Sidechain swaps in a nanobody against a DUF2147 protein

The target is a DUF2147 domain-containing protein from Hyphomicrobiales.

Target sequence: MFAVAITSFATLAASQFEGAWKVQDTSGKPFQITLSADGSAKADRAGEGMTGTWKEEAGAAVIKWDTGWTTKITKEGDKYNKTAYDKGKPLDGPPSNSSEAEKVG

Starting nanobody, numbered sequentially along the chain: DVQLQASGGGSVQAGGSLRLSCVASQNLNSFSVLGWYRQVPGSQRERVALIYDGIPTYAGSVEGRFTISRDNAKNSIYLQMNNLKPEDSAVYYCRAASDFVYWGQGTQVTVSS

Predicted complex (target, then binder):
Amino acid sequence: MFAVAITSFATLAASQFEGAWKVQDTSGKPFQITLSADGSAKADRAGEGMTGTWKEEAGAAVIKWDTGWTTKITKEGDKYNKTAYDKGKPLDGPPSNSSEAEKVG
Amino acid sequence: DVQLQASGGGSVQAGGSLRLSCVASQNLNSFSVLGWYRQVPGSQRERVALIYDGIPTYAGSVEGRFTISRDNAKNSIYLQMNNLKPEDSAVYYCRAASDFVYWGQGTQVTVSS
Repeated sequence: MFAVAITSFATLAASQFEGAWKVQDTSGKPFQITLSADGSAKADRAGEGMTGTWKEEAGAAVIKWDTGWTTKITKEGDKYNKTAYDKGKPLDGPPSNSSEAEKVG
Repeated sequence: DVQLQASGGGSVQAGGSLRLSCVASQNLNSFSVLGWYRQVPGSQRERVALIYDGIPTYAGSVEGRFTISRDNAKNSIYLQMNNLKPEDSAVYYCRAASDFVYWGQGTQVTVSS
């Protein structure tokens, strides 16, 4: 009987959420979120924005901003959605706002 | 639609006072961070004063001279600027942050020696 030792050179596939995302703010204007492999997150519009950290939890990217807000990017069928939550709001409840999310990089 | 309208800038002599106002189009409680930044030409905007979680903080160069405050009934934040110095001359911007960051239009403050 052979025991198979699985050595994970395996390039663990990068998270489906790593990369650049186009989303909308509360006013419907676009801005970009960049999720990096090191767990850093950046939101930017024309050189102005905010920073945070992220990880994948339960099939979503969960992003905690330096402002105290949380943003989730979730896959819904063939599309992605962005939801944003004010500090202290339950992440499984209604979001404070939402938009489509489009991977752009 | 998030809009911030700053006003109250002007020219004063050193030692004088000004009060800046910023009116938001939304209830201030929808923002986790409210504040004032300033910018001189050729530099990046710098933090002047913030309210985060109800707690004000200040840049060291203005502490003791400037006071940030808010009036929720008027959807407004203020910057009381006392004992103004020529180095306080700048365009002042209000800023609010929630799911993203939102800026008001600048208001010019000019302090003559």

All structures and binding effects here are computed, not measured.

Round 1. What is the binding outcome of S32K, made in the starting design, our first parent?

Prediction: A reduction. In the parent, CDR1 residue S32 hydrogen-bonds to the backbone of target T67. With lysine, the model cannot place the binder confidently. A long, charged side chain may not fit where a small hydroxyl does. S32 stays.

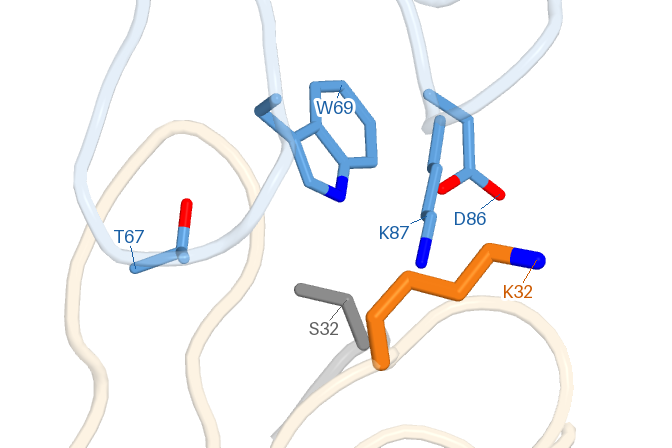
S32K overlaid on the parent's pose near target T67, W69, D86 and K87, with the old side chain gray, the new one orange and target residues blue. Here and below, any dashes link polar atoms that lie close in one sampled model; only those that persist from model to model count as bonds in the text.

Round 2. How does I55K alter the interaction with the target?

Prediction: It leaves it essentially unaltered. Neither isoleucine nor lysine at this CDR2 position makes lasting contact with the target, so the added charge apparently has nothing to act on. The parent keeps I55.

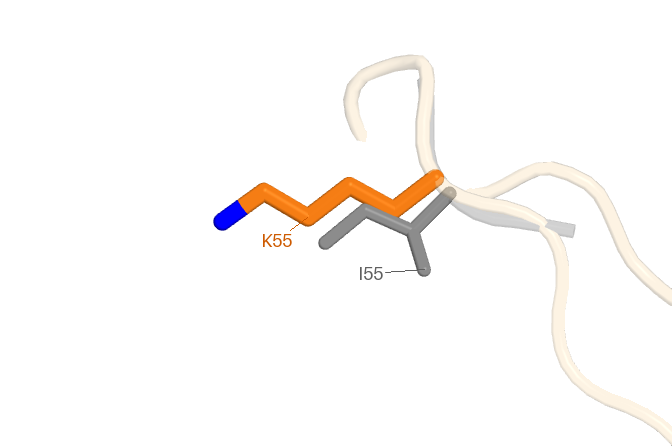
I55K, with no target residue near enough to draw.

Round 3. If we introduce Y52L, does binding go down?

Prediction: No, it holds about steady. Y52 in CDR2 rests against target T67, while the smaller leucine finds no regular partner. That ring contact seems to contribute little, and the swap is not kept.

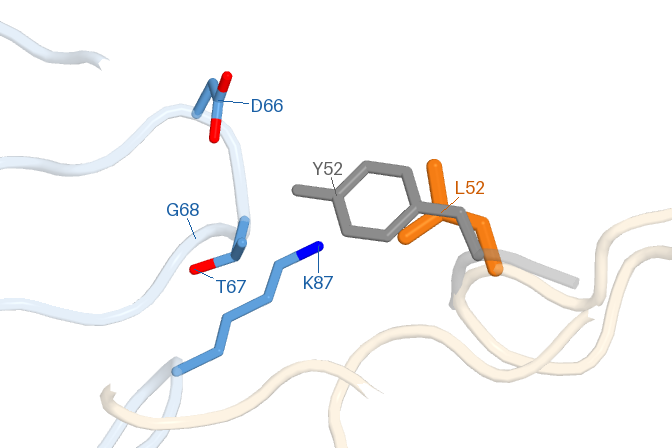
Y52L beside target D66, T67, G68 and K87.

Round 4. Relative to the parent, would S32Y be expected to raise or lower binding?

Prediction: Lower it, most likely. Tyrosine has a hydroxyl too, but holds it at the end of a bulky ring, far from where serine meets the backbone of target T67. As with lysine, no reliable pose emerges, which suggests limited room. S32 remains.

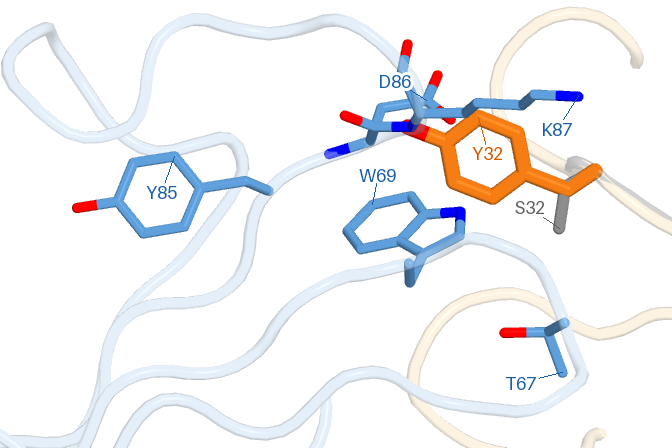
S32Y overlaid on the parent's pose near target T67, W69, Y85, D86 and K87.

Round 5. Is the L34G variant going to bind the target worse?

Prediction: No, better. Position 34 in CDR1 has no persistent target contact before or after, but its surroundings change. Binder S32 gains a hydrogen bond to target D86, and Y52 now lies against target K87 and bonds to its backbone, while binder Y102 leaves target D25. Removing the leucine may let CDR1 and CDR2 settle against the target's D86–K87 loop. This variant becomes the parent.

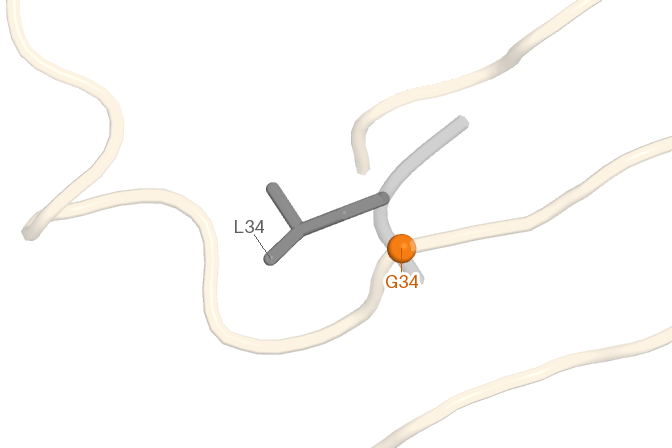
L34G, with no target residue within drawing range.

Round 6. What is the net effect on binding when the parent takes F100Y?

Prediction: A net loss. F100 in CDR3 nestles among target F31, A43, D44, R45 and G49. Tyrosine adds hydrogen bonds to the backbones of target R45 and E48 and touches M50, but gives up D44. Binder W103 also loses its bond to the backbone of target G49. Accommodating the hydroxyl may shift the ring and its neighbours at a cost. The swap is dropped.

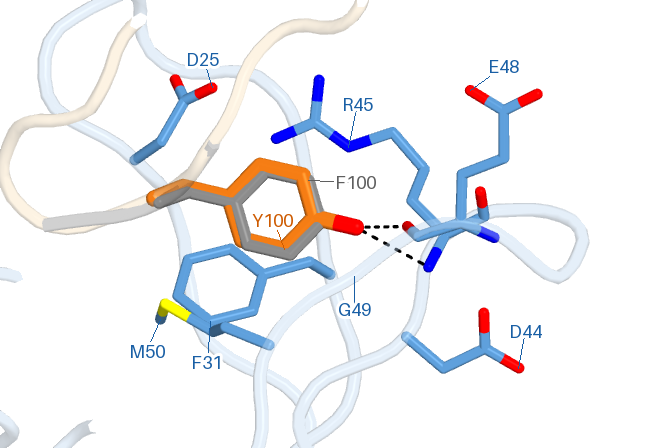
F100Y among target D25, F31, D44, R45, E48, G49 and M50.

Round 7. What does Y52W do to binding?

Prediction: It improves it. In this parent, Y52 leans on target D86 and K87 and bonds to the K87 backbone. Tryptophan keeps the packing on K87 and hydrogen-bonds to D86 instead. The indole plausibly suits both residues, offering an NH to the acid and a broad face to the lysine's aliphatic stem. W52 is carried forward with G34.

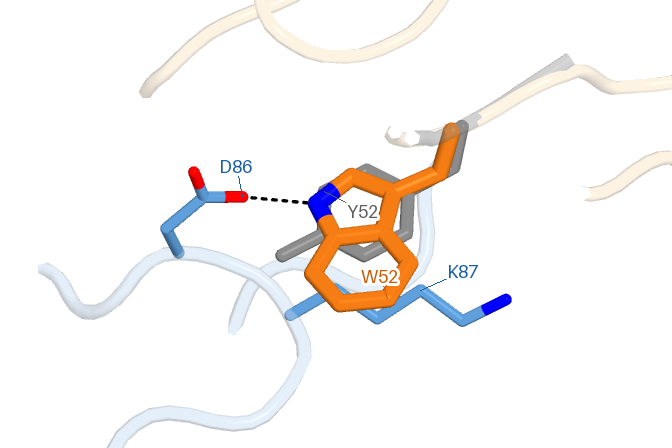
Y52W next to target D86 and K87.

Round 8. With W52 in place, how does F100Y alter the interaction?

Prediction: The interaction is diminished. Tyrosine again bonds to the backbones of target R45 and E48, and again loses the D44 contact that phenylalanine makes, while keeping the rest of the pocket. Extra hydrogen bonds need not pay for a less comfortable fit. The parent is unchanged.

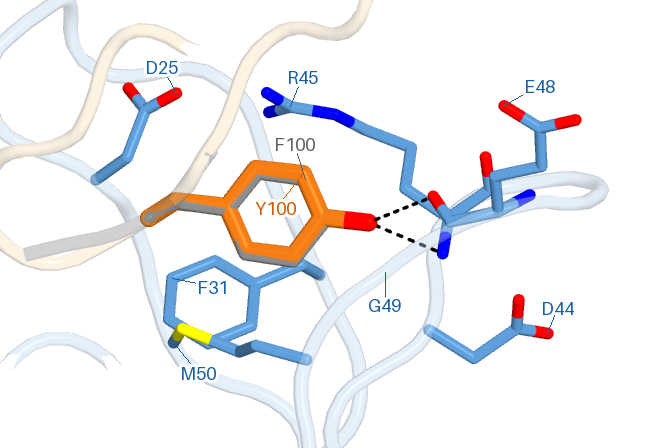
F100Y in the W52 design, with target D25, F31, D44, R45, E48, G49 and M50.

Round 9. Suppose we introduce V33H. Does binding go down?

Prediction: Yes, it drops. V33 in CDR1 only grazes target T67 and W69. Histidine reaches target D86 with a hydrogen bond, but binder W52 loses its own bond to that residue, suggesting competition. Binder R95 also loses its salt bridge to target D66, and Y102 its bond to target R45. A new bond from binder W103 to target E48 evidently does not compensate, so V33 stays.

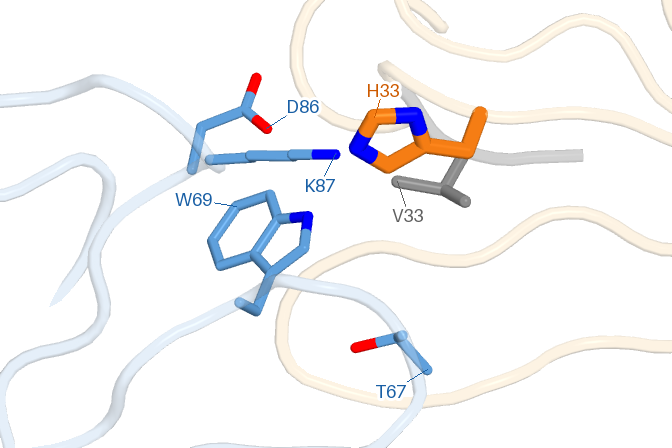
V33H near target T67, W69, D86 and K87.

Round 10. Would D99S be expected to strengthen or weaken the parent's binding?

Prediction: Weaken it, and by a lot. D99 in CDR3 forms a salt bridge with target K82, hydrogen-bonds to T26 and N97, and sits against D25 and W69. Serine keeps T26 and W69 but loses the others, and binder S98 gains a backbone bond to W69. Short and neutral, serine cannot pair with the lysine's charge, which is probably the main cost. D99 is retained.

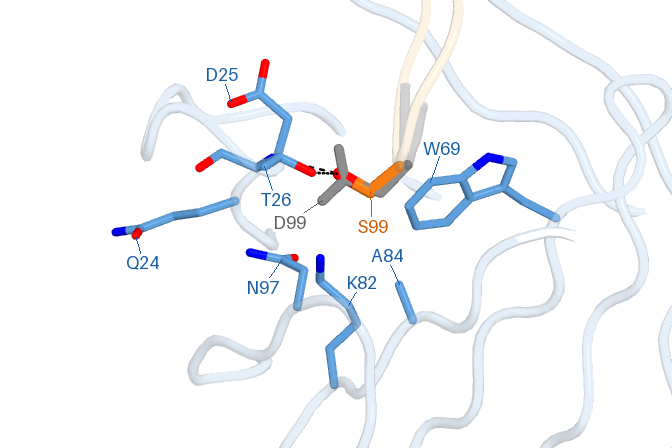
D99S among target Q24, D25, T26, W69, K82, A84 and N97.

Round 11. Is the F100Y/V101N variant going to bind worse?

Prediction: No, better. This time Y100 keeps all of phenylalanine's packing partners, including target D44, and bonds to the backbone of target R45 but not E48. N101, next along CDR3, lies on target G49 and M50 as valine did, and binder R95 gains a bond to the G49 backbone.

Since F100Y alone sets this same parent back in round 8, asparagine makes the difference alongside tyrosine, perhaps by letting the loop seat the ring properly. V101N is untested alone, so we cannot tell whether it needs the tyrosine. Both swaps enter the parent.

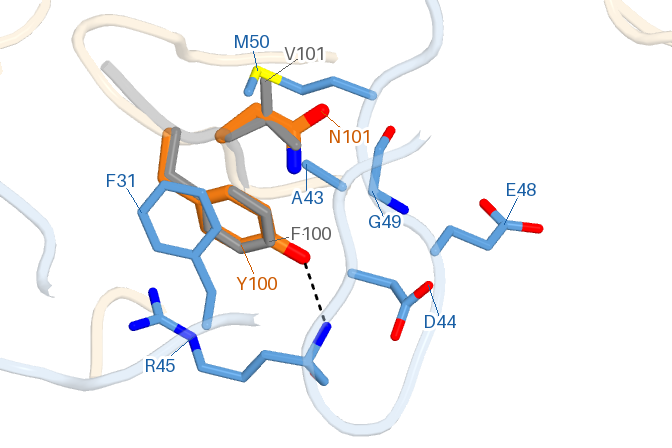
F100Y/V101N with target F31, A43, D44, R45, E48, G49 and M50.

Round 12. What is the net effect of altering the parent with S98T/N101I?

Prediction: A large net loss. In CDR3, T98 keeps serine's packing on target W69 and adds hydrogen bonds to T26 and W69, while I101 still covers target G49 and M50. Elsewhere, binder R95 loses both target G49 and D66, W52 trades its bond to target D86 for contact with G68, and Y100 bonds to the target's E48 backbone. The branched side chains may distort the loop, but neither can be blamed individually. Neither is kept.

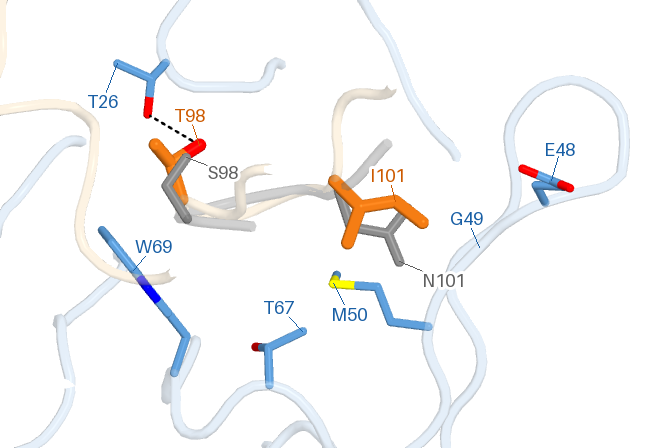
S98T/N101I with target T26, E48, G49, M50, T67 and W69.

Round 13. What is the outcome of D99S now that Y100 and N101 are present?

Prediction: A steep reduction in binding. Here D99 pairs with target K82, bonds to N97 and touches D25, W69 and A84. With serine, no dependable pose is found at all. The changes next door apparently cannot replace the carboxylate, and the parent stands.

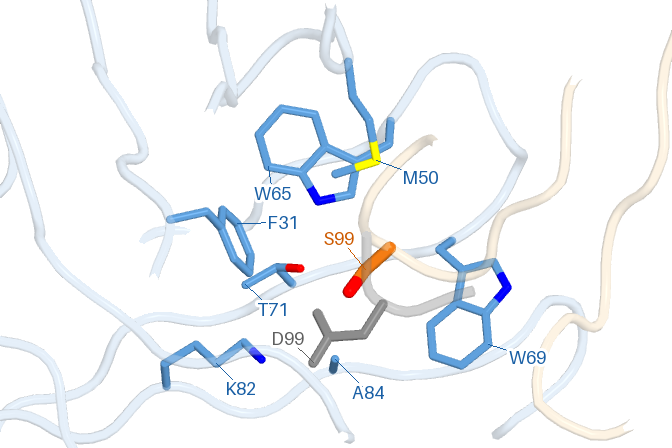
D99S overlaid on the parent's pose, with target F31, M50, W65, W69, T71, K82 and A84.

Round 14. How does N101Q change the interaction?

Prediction: It is greatly diminished. Glutamine carries the same amide one carbon farther out. It still touches target M50, but instead of resting on G49 it bonds to the backbones of E48 and G49. Binder R95 and W103 both lose their bonds to that G49 backbone, although Y102 gains one to target D25. The longer side chain seems to displace its own neighbours. N101 stays.

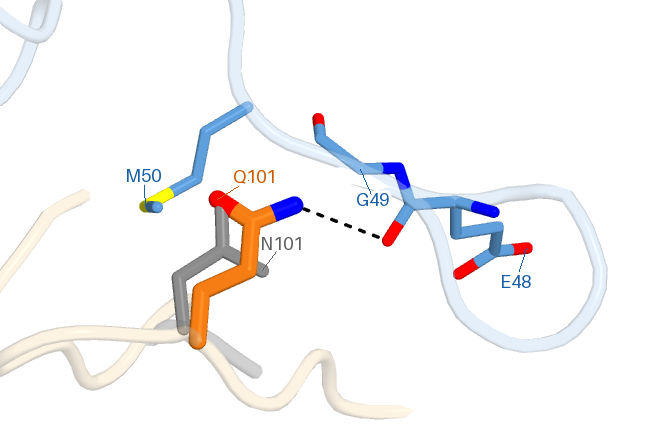
N101Q beside target E48, G49 and M50.

Round 15. If we introduce W52E/D99H, does binding go down?

Prediction: Yes, it drops sharply, and the binder has no trustworthy pose. Glutamate replaces the indole that bonds to target D86 and covers K87, potentially putting like charges together. Histidine removes the acid paired with target K82. The D99S results make position 99 a likely contributor, but this pair cannot separate the two effects. Both swaps are discarded.

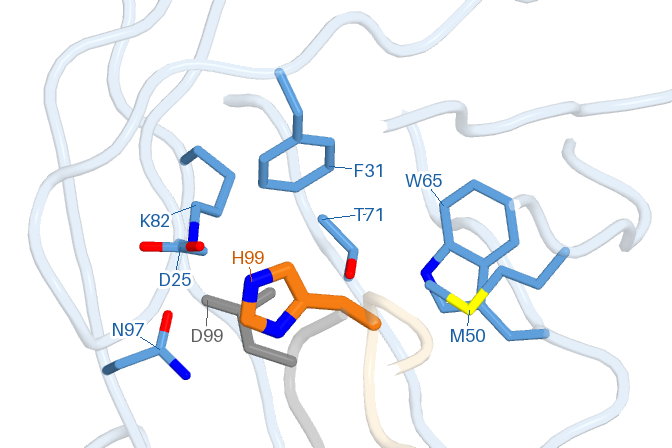
The D99H swap, with target D25, F31, M50, W65, T71, K82 and N97.

Round 16. Relative to the parent, would S32D raise or lower binding?

Prediction: Lower it, substantially. S32 now hydrogen-bonds to target W69 and D86, and aspartate leaves the model without a convincing pose. It cannot donate a hydrogen bond as serine does, and its charge would probably repel D86. S32 is kept.

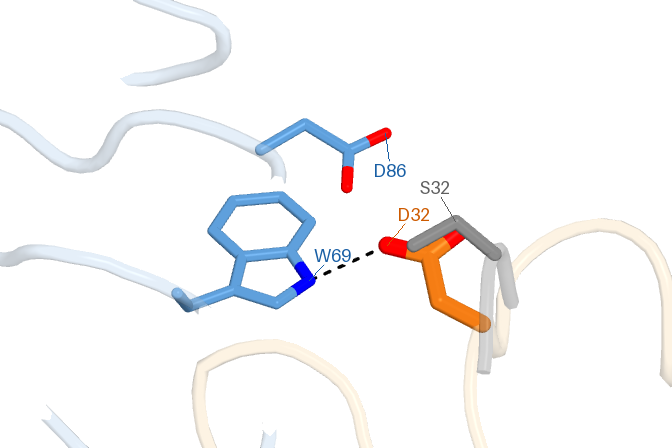
S32D beside target W69 and D86.

The best design overall is the one from round 11, L34G/Y52W/F100Y/V101N. It is predicted to bind far better than the starting nanobody, with a confidently modelled interface.

Final sequence: DVQLQASGGGSVQAGGSLRLSCVASQNLNSFSVGGWYRQVPGSQRERVALIWDGIPTYAGSVEGRFTISRDNAKNSIYLQMNNLKPEDSAVYYCRAASDYNYWGQGTQVTVSS

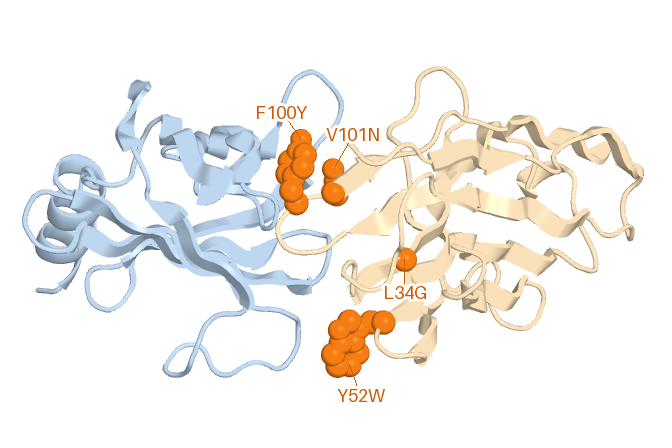
The final complex, with the target pale blue, the binder pale orange and side chains that differ from the start as orange spheres.

For this target, the predictions favor an interface built around CDR3. They call for aspartate at binder position 99, facing target K82 and N97, and an aromatic ring at 100, in the pocket lined by target F31, A43, D44, R45, G49 and M50. Tyrosine is favored there when paired with the short amide of N101, which leaves the target's G49 backbone available to binder R95 and W103. Salt bridges from binder D1, R45 and R95 to target K29, E48 and D66, respectively, also appear in the final model, though no swap tests them directly.

At the target's D86–K87 loop, the predictions favor a small hydroxyl at binder position 32 and tryptophan at 52, supported indirectly by glycine at 34. They argue against bulk or charge at 32, histidine at 33, removing the acid at 99, glutamine at 101 and the S98T/N101I pair. Above all, they warn against adding a hydrogen bond at the expense of contacts that neighbouring residues already make.